Antibody Fv variants against a DUF1831 domain-containing protein

Target, DUF1831 domain-containing protein (residues unprefixed): MTKIVVQGMNGEMSVDDDKIKIKHTAPLFPGKREVTLDIHSLQAVVYKKAHILITGFLKLVPKGDNPMLYQTASLHQMGKDELAIVLRAFENTNPKDAEHFYNYVVGRLNQIKAAENNQL

Starting Fv (heavy chain H:, light chain L:, each numbered sequentially): VH: QVQLQQSGPRLVRPSQTLSLTCAISGDSINAPKRLWSWIRQSPSRGLEWLGRTDLGKGWYNDYAVSVKSRITVNPDTSRNQFTLQLNSVTPEDTALYYCARSLQIDFFDIFDYWGQGTLVTVSS VL: QSALTQPASVSGSPGQSITISCTGTSSNIGGFGFVSWYQQHPDKAPKVLLYDVSKRLSGVSSRFSGSKSGNTASLTISGLQAEDQADYHCSSLNESWLDVFGGGTKLTVL

Co-folded model of the target and the binder:
């Protein structure tokens, strides 16, 4: 039972087994600061690594959305996306935590896709 | 070289819609990591950012809370320009209006190119 | 009412140093802490001097420096010159990722 937590500039993202939680520091919608979802509802994760002086992000992409749209997305768009957190290295984010989260979720997504393809 | 050229009426009656246009040369409104903003300046409130449009997975808009119910910023890709519409104006909307580009460099918007400014007076 | 508070005016003599303050809240300067400074000469559009608190754009004199402590950012102009007479504006991003400006400070060089 391993919980991975990523601290971002505008909130945190965590995964425990197949359950992901996103909590933002400011309300994105009336009455809501937290979103919970299952990895099975995702098709991809987009990860832009943060560097010194370069902002990154983690974006969860549900089935039915298009991950290519997030490759050039602005900080303003990611900062207000309910399924994303913005990363700033060495102030808010440990880079190893973000990489660990990404690799874990992508690994689970690959296992889920493989299981679906082996259905008889 | 990037230039922002403003146009639009300088006198607007109360309750009408203020409309301004910002034409872009030396850059494309479709270019990534650009945000296109309207900012106004008055003696009583100084500089006031009003809103922006930018291209992500579609065109996005952000508006200042103070004008959110009355403002629209629209891109026009065919003419390489963007517009401001501010509805239901009052004399308190009298100001010098600027359009501006911001680049998302590092962690901030940097308003690096500004239009020439348009002084708009709202009075009867 | 401006989201960020600046003094209305400051003055200094040539060669002196002056400091212009910009005070916000934990929702902007005290939170994310992204601060930019703009210089505006009469009848001209603002021109960016500093971003990310203290970083100068290429071509901006090292006489301009910036700092931040808590909810307050500061612009310092050392070796004051006549051409520094202008309005100075601070800006930040708030918790909703919207740009906010200070009320502006008129600098008079005596």
């Amino acid at each position: 039972m391993t919980k991975i937590v990523v601290q971002g500039m505008n909130g945190e993202m965590s995964v425990d087994d197949d359950k992901i939680k996103i909590k933002h520091t400011a309300p994105l919608f009336p009455g809501k600061r937290e979103v919970t979802l299952d990895i099975h509802s995702l098709q991809a994760v987009v990860y832009k690594k943060a560097h010194i002086l370069i902002t990154g992000f983690l974006k969860l992409v549900p089935k039915g959305d298009n991950p290519m749209l997030y490759q050039t997305a602005s900080l303003h768009q990611m900062g207000k996306d309910e399924l994303a957190i913005v990363l700033r290295a060495f102030e808010n984010t440990n880079p190893k935590d973000a990489e660990h989260f990404y690799n874990y979720v992508v690994g689970r997504l690959n296992q889920i896709k493989a299981a679906e393809n082996n259905q008889l | 070289q990037v230039q922002l050229q403003q146009s639009g009426p300088r006198l607007v009656r109360p309750s009408q819609t203020l409309s301004l246009t910002c034409a872009i040369s030396g850059d494309s409104i479709n270019a990534p990591k650009r945000l296109w903003s309207w900012i106004r300046q008055s003696p009583s409130r100084g500089l006031e950012w009003l809103g922006r449009t930018d291209l992500g997975k579609g065109w996005y808009n952000d508006y200042a809370v103070s004008v959110k119910s009355r403002i629209t910023v629209n891109p026009d890709t065919s003419r390489n320009q963007f517009t401001l519409q501010l509805n239901s104006v009052t004399p308190e909307d009298t100001a010098l209006y600027y359009c501006a580009r911001s680049l998302q460099i590092d962690f901030f918007d940097i308003f690096d190119y500004w239009g020439q400014g348009t002084l708009v007076t709202v009075s009867s | 009412q401006s989201a960020l508070t600046q003094p209305a005016s400051v003055s200094g003599s040539p060669g002196q140093s002056i400091t212009i303050s910009c005070t916000g809240t934990s929702s902007n300067i005290g939170g994310f802490g992204f601060v930019s400074w703009y210089q505006q000469h009469p009848d001209k559009a603002p021109k960016v001097l500093l971003y990310d608190v203290s970083k100068r754009l290429s071509g901006v004199s090292s006489r301009f420096s910036g700092s931040k402590s808590g909810n307050t950012a500061s612009l310092t102009i050392s070796g004051l010159q006549a051409e520094d007479q202008a309005d100075y504006h601070c800006s930040s991003l708030n918790e909703s990722w919207l740009d906010v400006f200070g009320g502006g400070t008129k600098l008079t060089v005596l």

All structures and outcomes here are computed predictions, not assay results.

1. The starting Fv is the first template, and this candidate adds H:Y60F and L:F32V. H:Y60 rests on Q77, and L:F32 on M9 and N10. The model expects binding to fall. It cannot place the candidate reliably, so contacts do not show which edit is responsible.

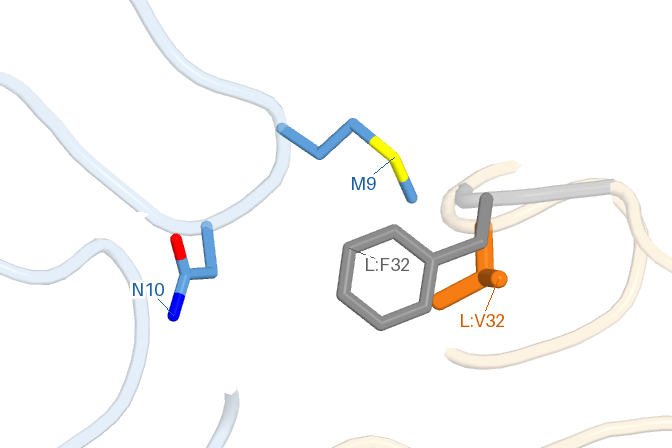
L:F32V near M9 and N10, overlaid on the template's pose, with the old side chain gray, the new one orange and target residues blue. These views use one predicted model apiece and draw its polar contacts as dashes; some don't hold up in repeat predictions, and the text doesn't count them.

2. H:F108L changes a CDR-H3 residue with no consistent target contact. The complex is predicted to form less readily. No dependable pose emerges, leaving the loss unexplained.

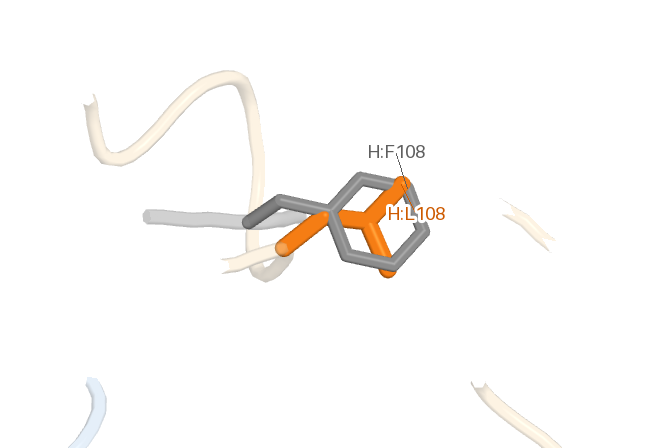
H:F108L, with no target residue close enough to draw.

3. H:G56F replaces a CDR-H2 glycine that only grazes Q77. The predicted grip tightens greatly, and this candidate becomes the template. The ring lies against L69, Y70, A73 and Q77. Burying this largely nonpolar patch probably outweighs the hydrogen bonds lost from H:R52 to H76 and from H:D54 to S74.

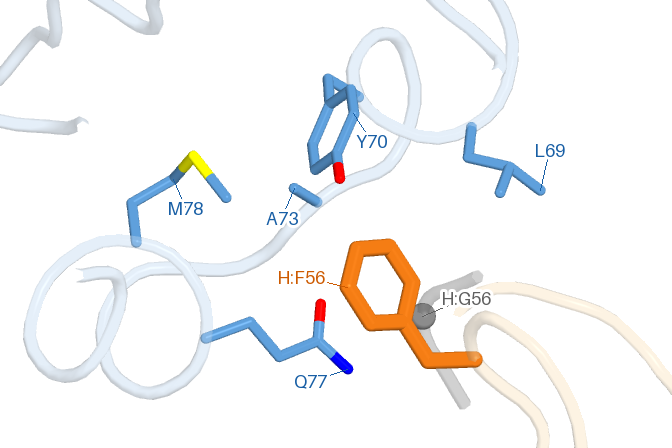
H:G56F with L69, Y70, A73, Q77 and M78.

4. H:L35I and H:F108L alter residues that now touch H76 and L75, respectively. The modeled complex is stabilized, and both edits enter the template. Each keeps its partner, while H:Q104 gains a hydrogen bond to the A73 backbone and H:D109 loses those to S74 and H76. Since H:F108L alone fares worse in candidate 2, either its effect depends on its surroundings or H:L35I compensates.

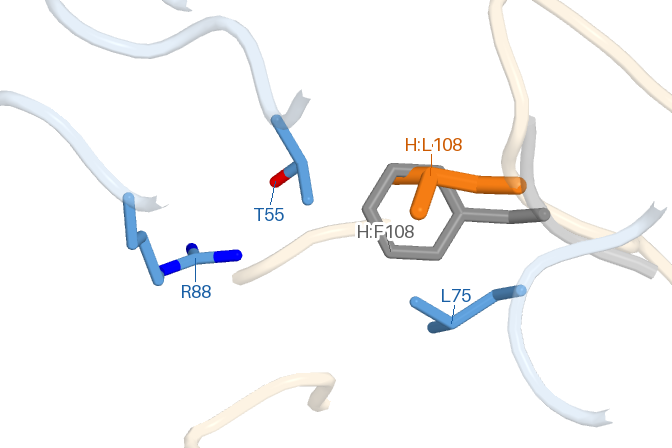
H:F108L with T55, L75 and R88.

5. H:Y60R comes with L:F34L. H:Y60 now only brushes K80, whereas L:F34 contacts M9, T55, L75 and R88. Binding is expected to fall. The arginine finds no steady partner and the leucine scarcely reaches L75 and R88, suggesting that it underfills the ring's space.

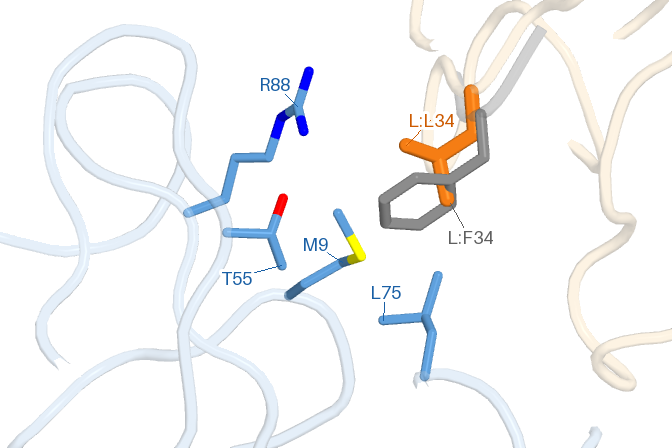
L:F34L with M9, T55, L75 and R88.

6. H:F56D and H:D106W replace the ring on L69, Y70, A73 and Q77 and an aspartate salt-bridged to K48. The complex is predicted to form far less readily, and its pose is uncertain. Putting charge on a nonpolar patch and removing an ion pair are both plausible causes.

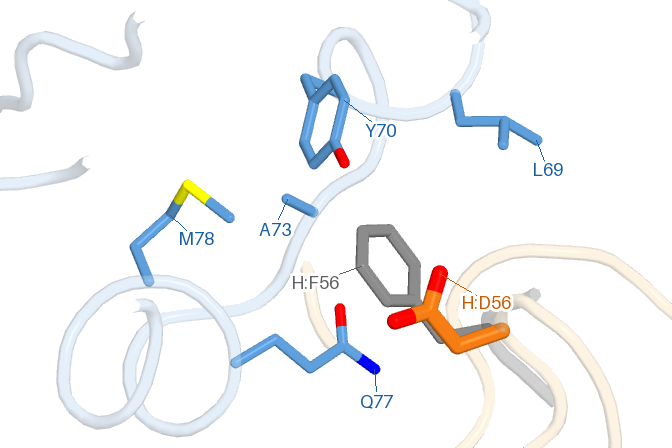
H:F56D overlaid on the template's pose, with L69, Y70, A73, Q77 and M78.

7. H:Y60E and L:F32M change a tyrosine brushing K80 and a phenylalanine resting on M9. The predicted grip tightens, and both edits join the template. The methionine stays on M9, while the glutamate has no lasting contact. Contacts do not explain the gain, though a flexible fit to M9 or negative charge near K80 might contribute.

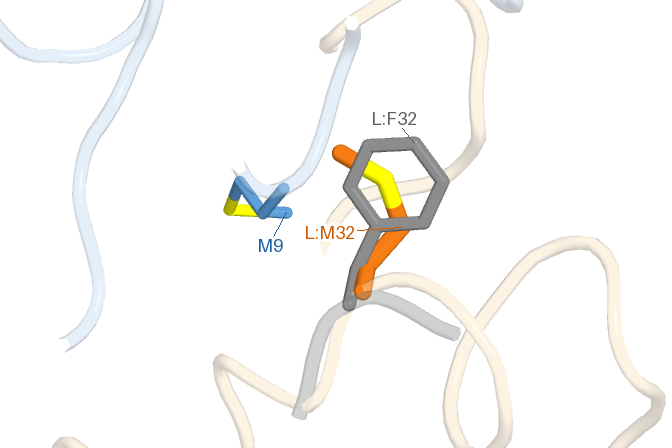
L:F32M beside M9.

8. H:D54A is paired with H:D106E. H:D54 hydrogen-bonds to H76 and Q77, while H:D106 now only skims K48 and I54. The modeled complex is strongly destabilized. Alanine retains just a faint touch on Q77, and the glutamate skims L53, I54 and T55. The lost hydrogen bonds are the likelier cause, although neither edit is tested alone.

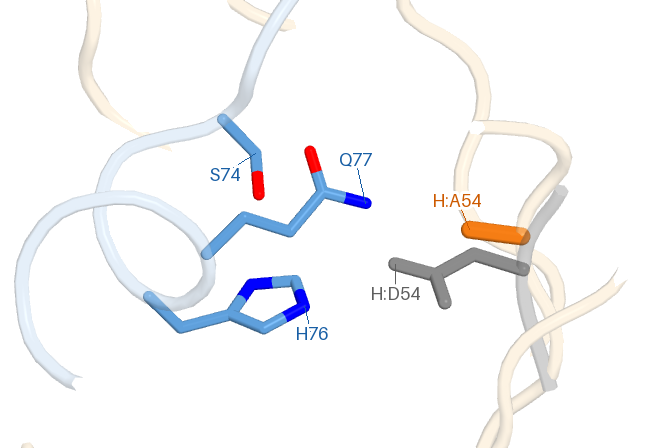
H:D54A with S74, H76 and Q77.

9. H:K33L replaces a CDR-H1 lysine lying against T72. The model expects binding to fall. Leucine still touches T72, but H:Q104 loses its hydrogen bond there, H:F107 its backbone bond to L75, and H:L108 its contact with L75. The cost may therefore arise indirectly, through the seating of CDR-H3.

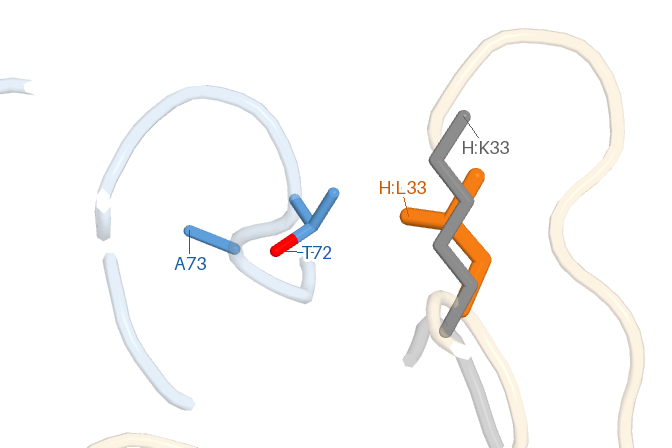
H:K33L with T72 and A73.

10. L:M32E puts an acid in place of the methionine on M9. The complex is predicted to form less readily. The glutamate instead meets R88 and F90, with a backbone hydrogen bond to R88, and L:E95 leaves P27. These new contacts apparently do not repay the loss of nonpolar cover on M9.

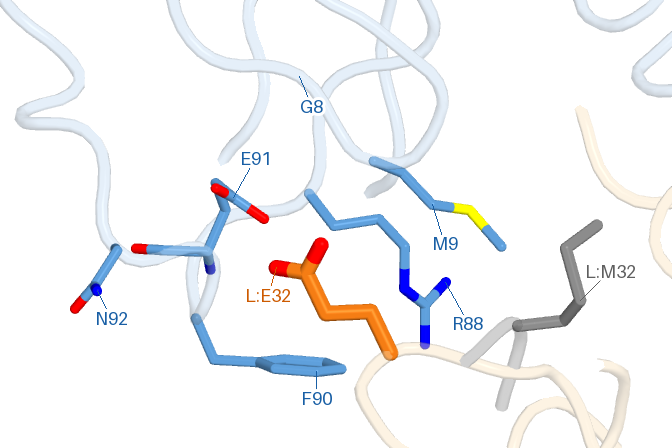
L:M32E with M9, R88, F90 and their neighbors, the template overlaid on the candidate's pose.

11. H:D109W accompanies L:W97F. H:D109 lightly touches S74, L75 and H76. L:W97 sits among M9, N10, L75, H76, G79, K80 and V86 and hydrogen-bonds to the G79 backbone. The modeled complex is strongly destabilized. H:W109 presses on L75 and H76, while L:F97 keeps N10, L75, H76 and G79 but lacks the indole NH for that bond. Added bulk at one site and a smaller ring at the other could both matter.

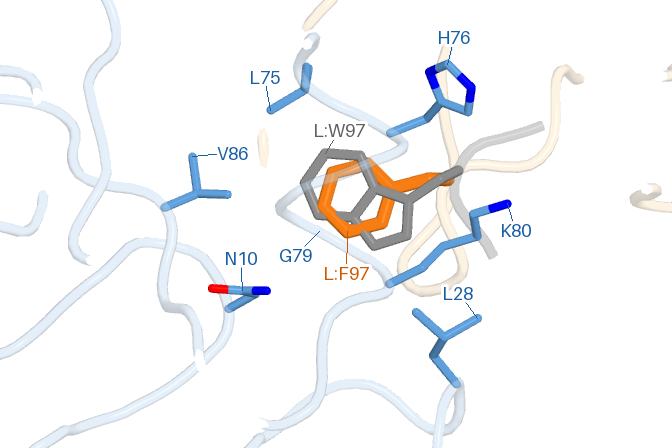
L:W97F with N10, L28, L75, H76, G79, K80 and V86.

12. H:D109W, at the edge of S74, L75 and H76, is now combined with L:E95S, whose glutamate rests on P27. Binding is expected to fall sharply. The tryptophan again lies on L75 and H76, and the serine merely grazes L28. Two large losses sharing H:D109W suggest, without isolating it, that a bulky ring fits poorly here despite adding contact.

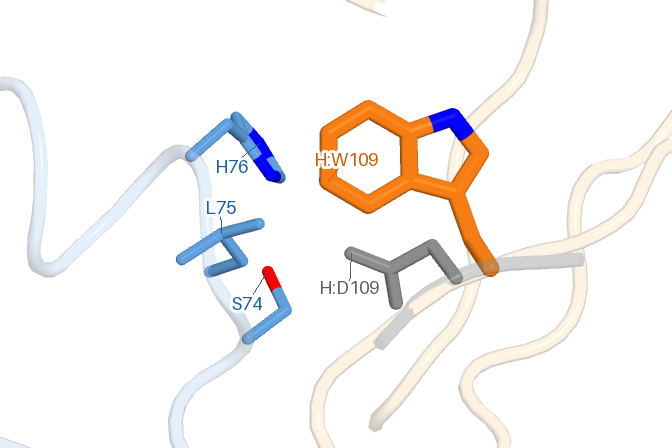
H:D109W with S74, L75 and H76.

13. L:E95H and L:W97S change the contact with P27 and the tryptophan spanning M9, N10, V86 and the helix around G79. The complex is predicted to form less readily. Histidine meets A26, while serine touches H76 and hydrogen-bonds to the H76 and K80 backbones. Those bonds probably cannot replace the indole's broad burial.

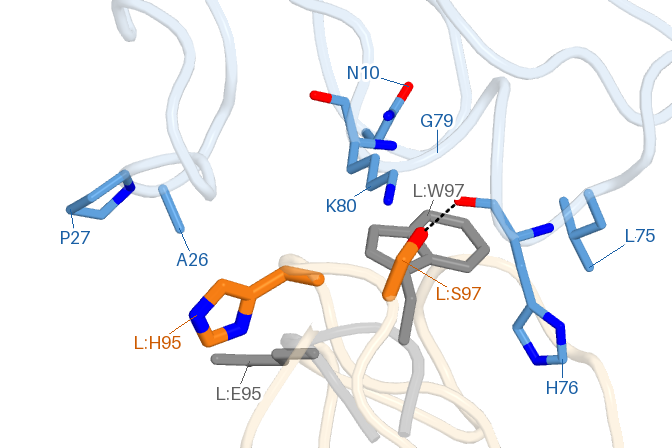
L:W97S and L:E95H with N10, A26, P27, L75, H76, G79 and K80.

14. H:P32G and L:D52G remove a proline against T72 and an aspartate salt-bridged to R88. The predicted grip loosens. Neither glycine keeps a target contact, L:F34 leaves R88, and CDR-H3 loses contacts with L75. The missing ion pair, more flexible loops or both may be responsible.

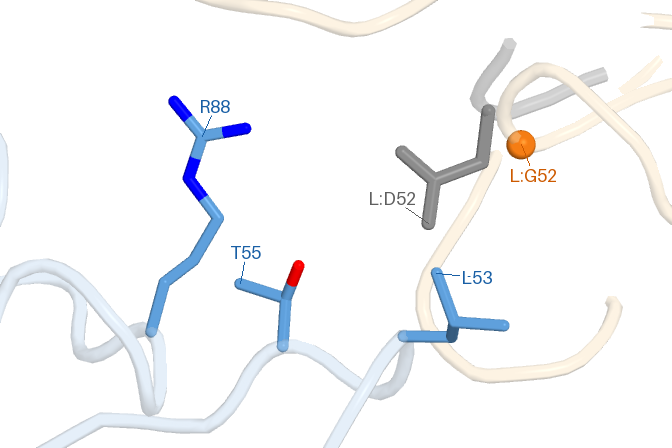
L:D52G with L53, T55 and R88.

15. H:Q104H replaces a glutamine hydrogen-bonded to the T72 and A73 backbones. The modeled complex is destabilized. Histidine only brushes A73 and S74, probably because its rigid ring cannot position a donor as the flexible amide does.

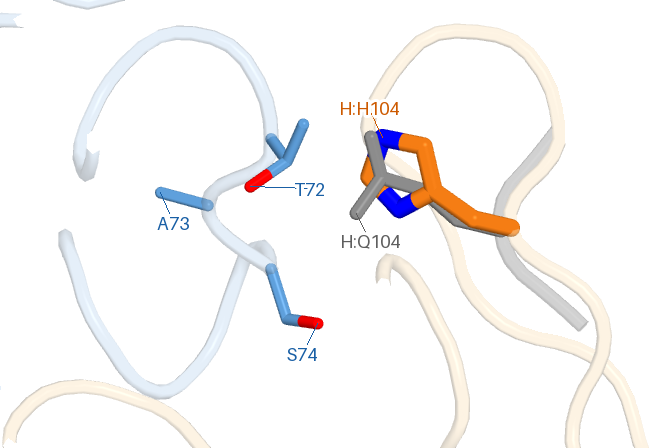
H:Q104H with T72, A73 and S74.

16. H:K57L is paired with L:F34Y. H:K57 forms a salt bridge with D65, lies along L69 and Y70, and hydrogen-bonds to Y70. L:F34 contacts M9, T55, L75 and R88. The model expects binding to fall sharply. Leucine keeps only the packing, while tyrosine retains M9, L75 and R88 and hydrogen-bonds to T55. Losing the lysine's polar interactions seems the likelier cause, though the added hydroxyl may also carry a cost.

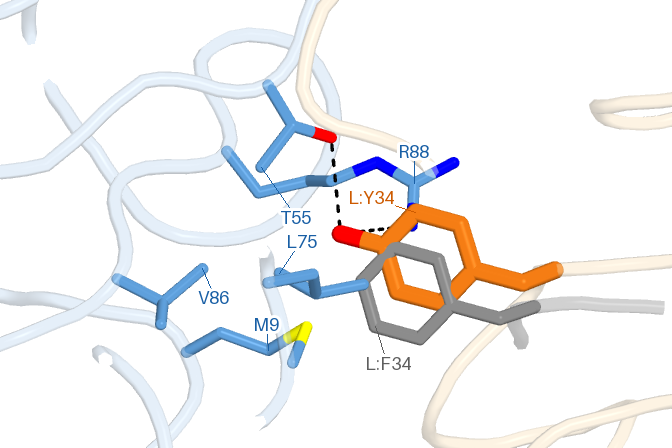
L:F34Y with M9, T55, L75, V86 and R88.

The best design overall is candidate 7, which carries H:L35I, H:G56F, H:Y60E, H:F108L and L:F32M. It is predicted to bind far better than the start, with a confidently modeled interface.

Its sequence: VH: QVQLQQSGPRLVRPSQTLSLTCAISGDSINAPKRIWSWIRQSPSRGLEWLGRTDLFKGWENDYAVSVKSRITVNPDTSRNQFTLQLNSVTPEDTALYYCARSLQIDFLDIFDYWGQGTLVTVSS VL: QSALTQPASVSGSPGQSITISCTGTSSNIGGMGFVSWYQQHPDKAPKVLLYDVSKRLSGVSSRFSGSKSGNTASLTISGLQAEDQADYHCSSLNESWLDVFGGGTKLTVL

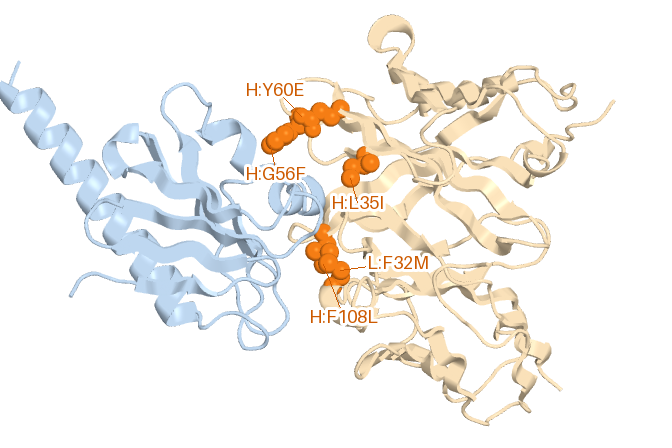
The final complex, with the target pale blue, the binder pale orange and side chains that differ from the start as orange spheres.

The predictions favor a binder that covers the target from L69 to K80 with well-placed aromatic rings. The clearest case is H:F56, on L69, Y70, A73 and Q77. L:W97 spans M9 and the helix around G79, and L:F34 sits among M9, T55, L75 and R88. H:F107 also makes broad contact around L75, though no edit tests it. Beside M9, the model prefers nonpolar methionine to glutamate at L:32.

Around this core, the predictions favor keeping specific polar partners: H:D54 for H76 and Q77, H:K57 for D65 and Y70, L:D52 for R88, and H:Q104 for the T72 and A73 backbones. Lysine is also preferred to leucine at H:33. Support for H:D54, H:K57, L:D52, L:F34 and L:W97 comes from paired edits and is less certain. The predictions argue against shrinking the rings at H:56, L:34 and L:97, placing acids on nonpolar patches, stripping these polar partners, and putting tryptophan at H:109.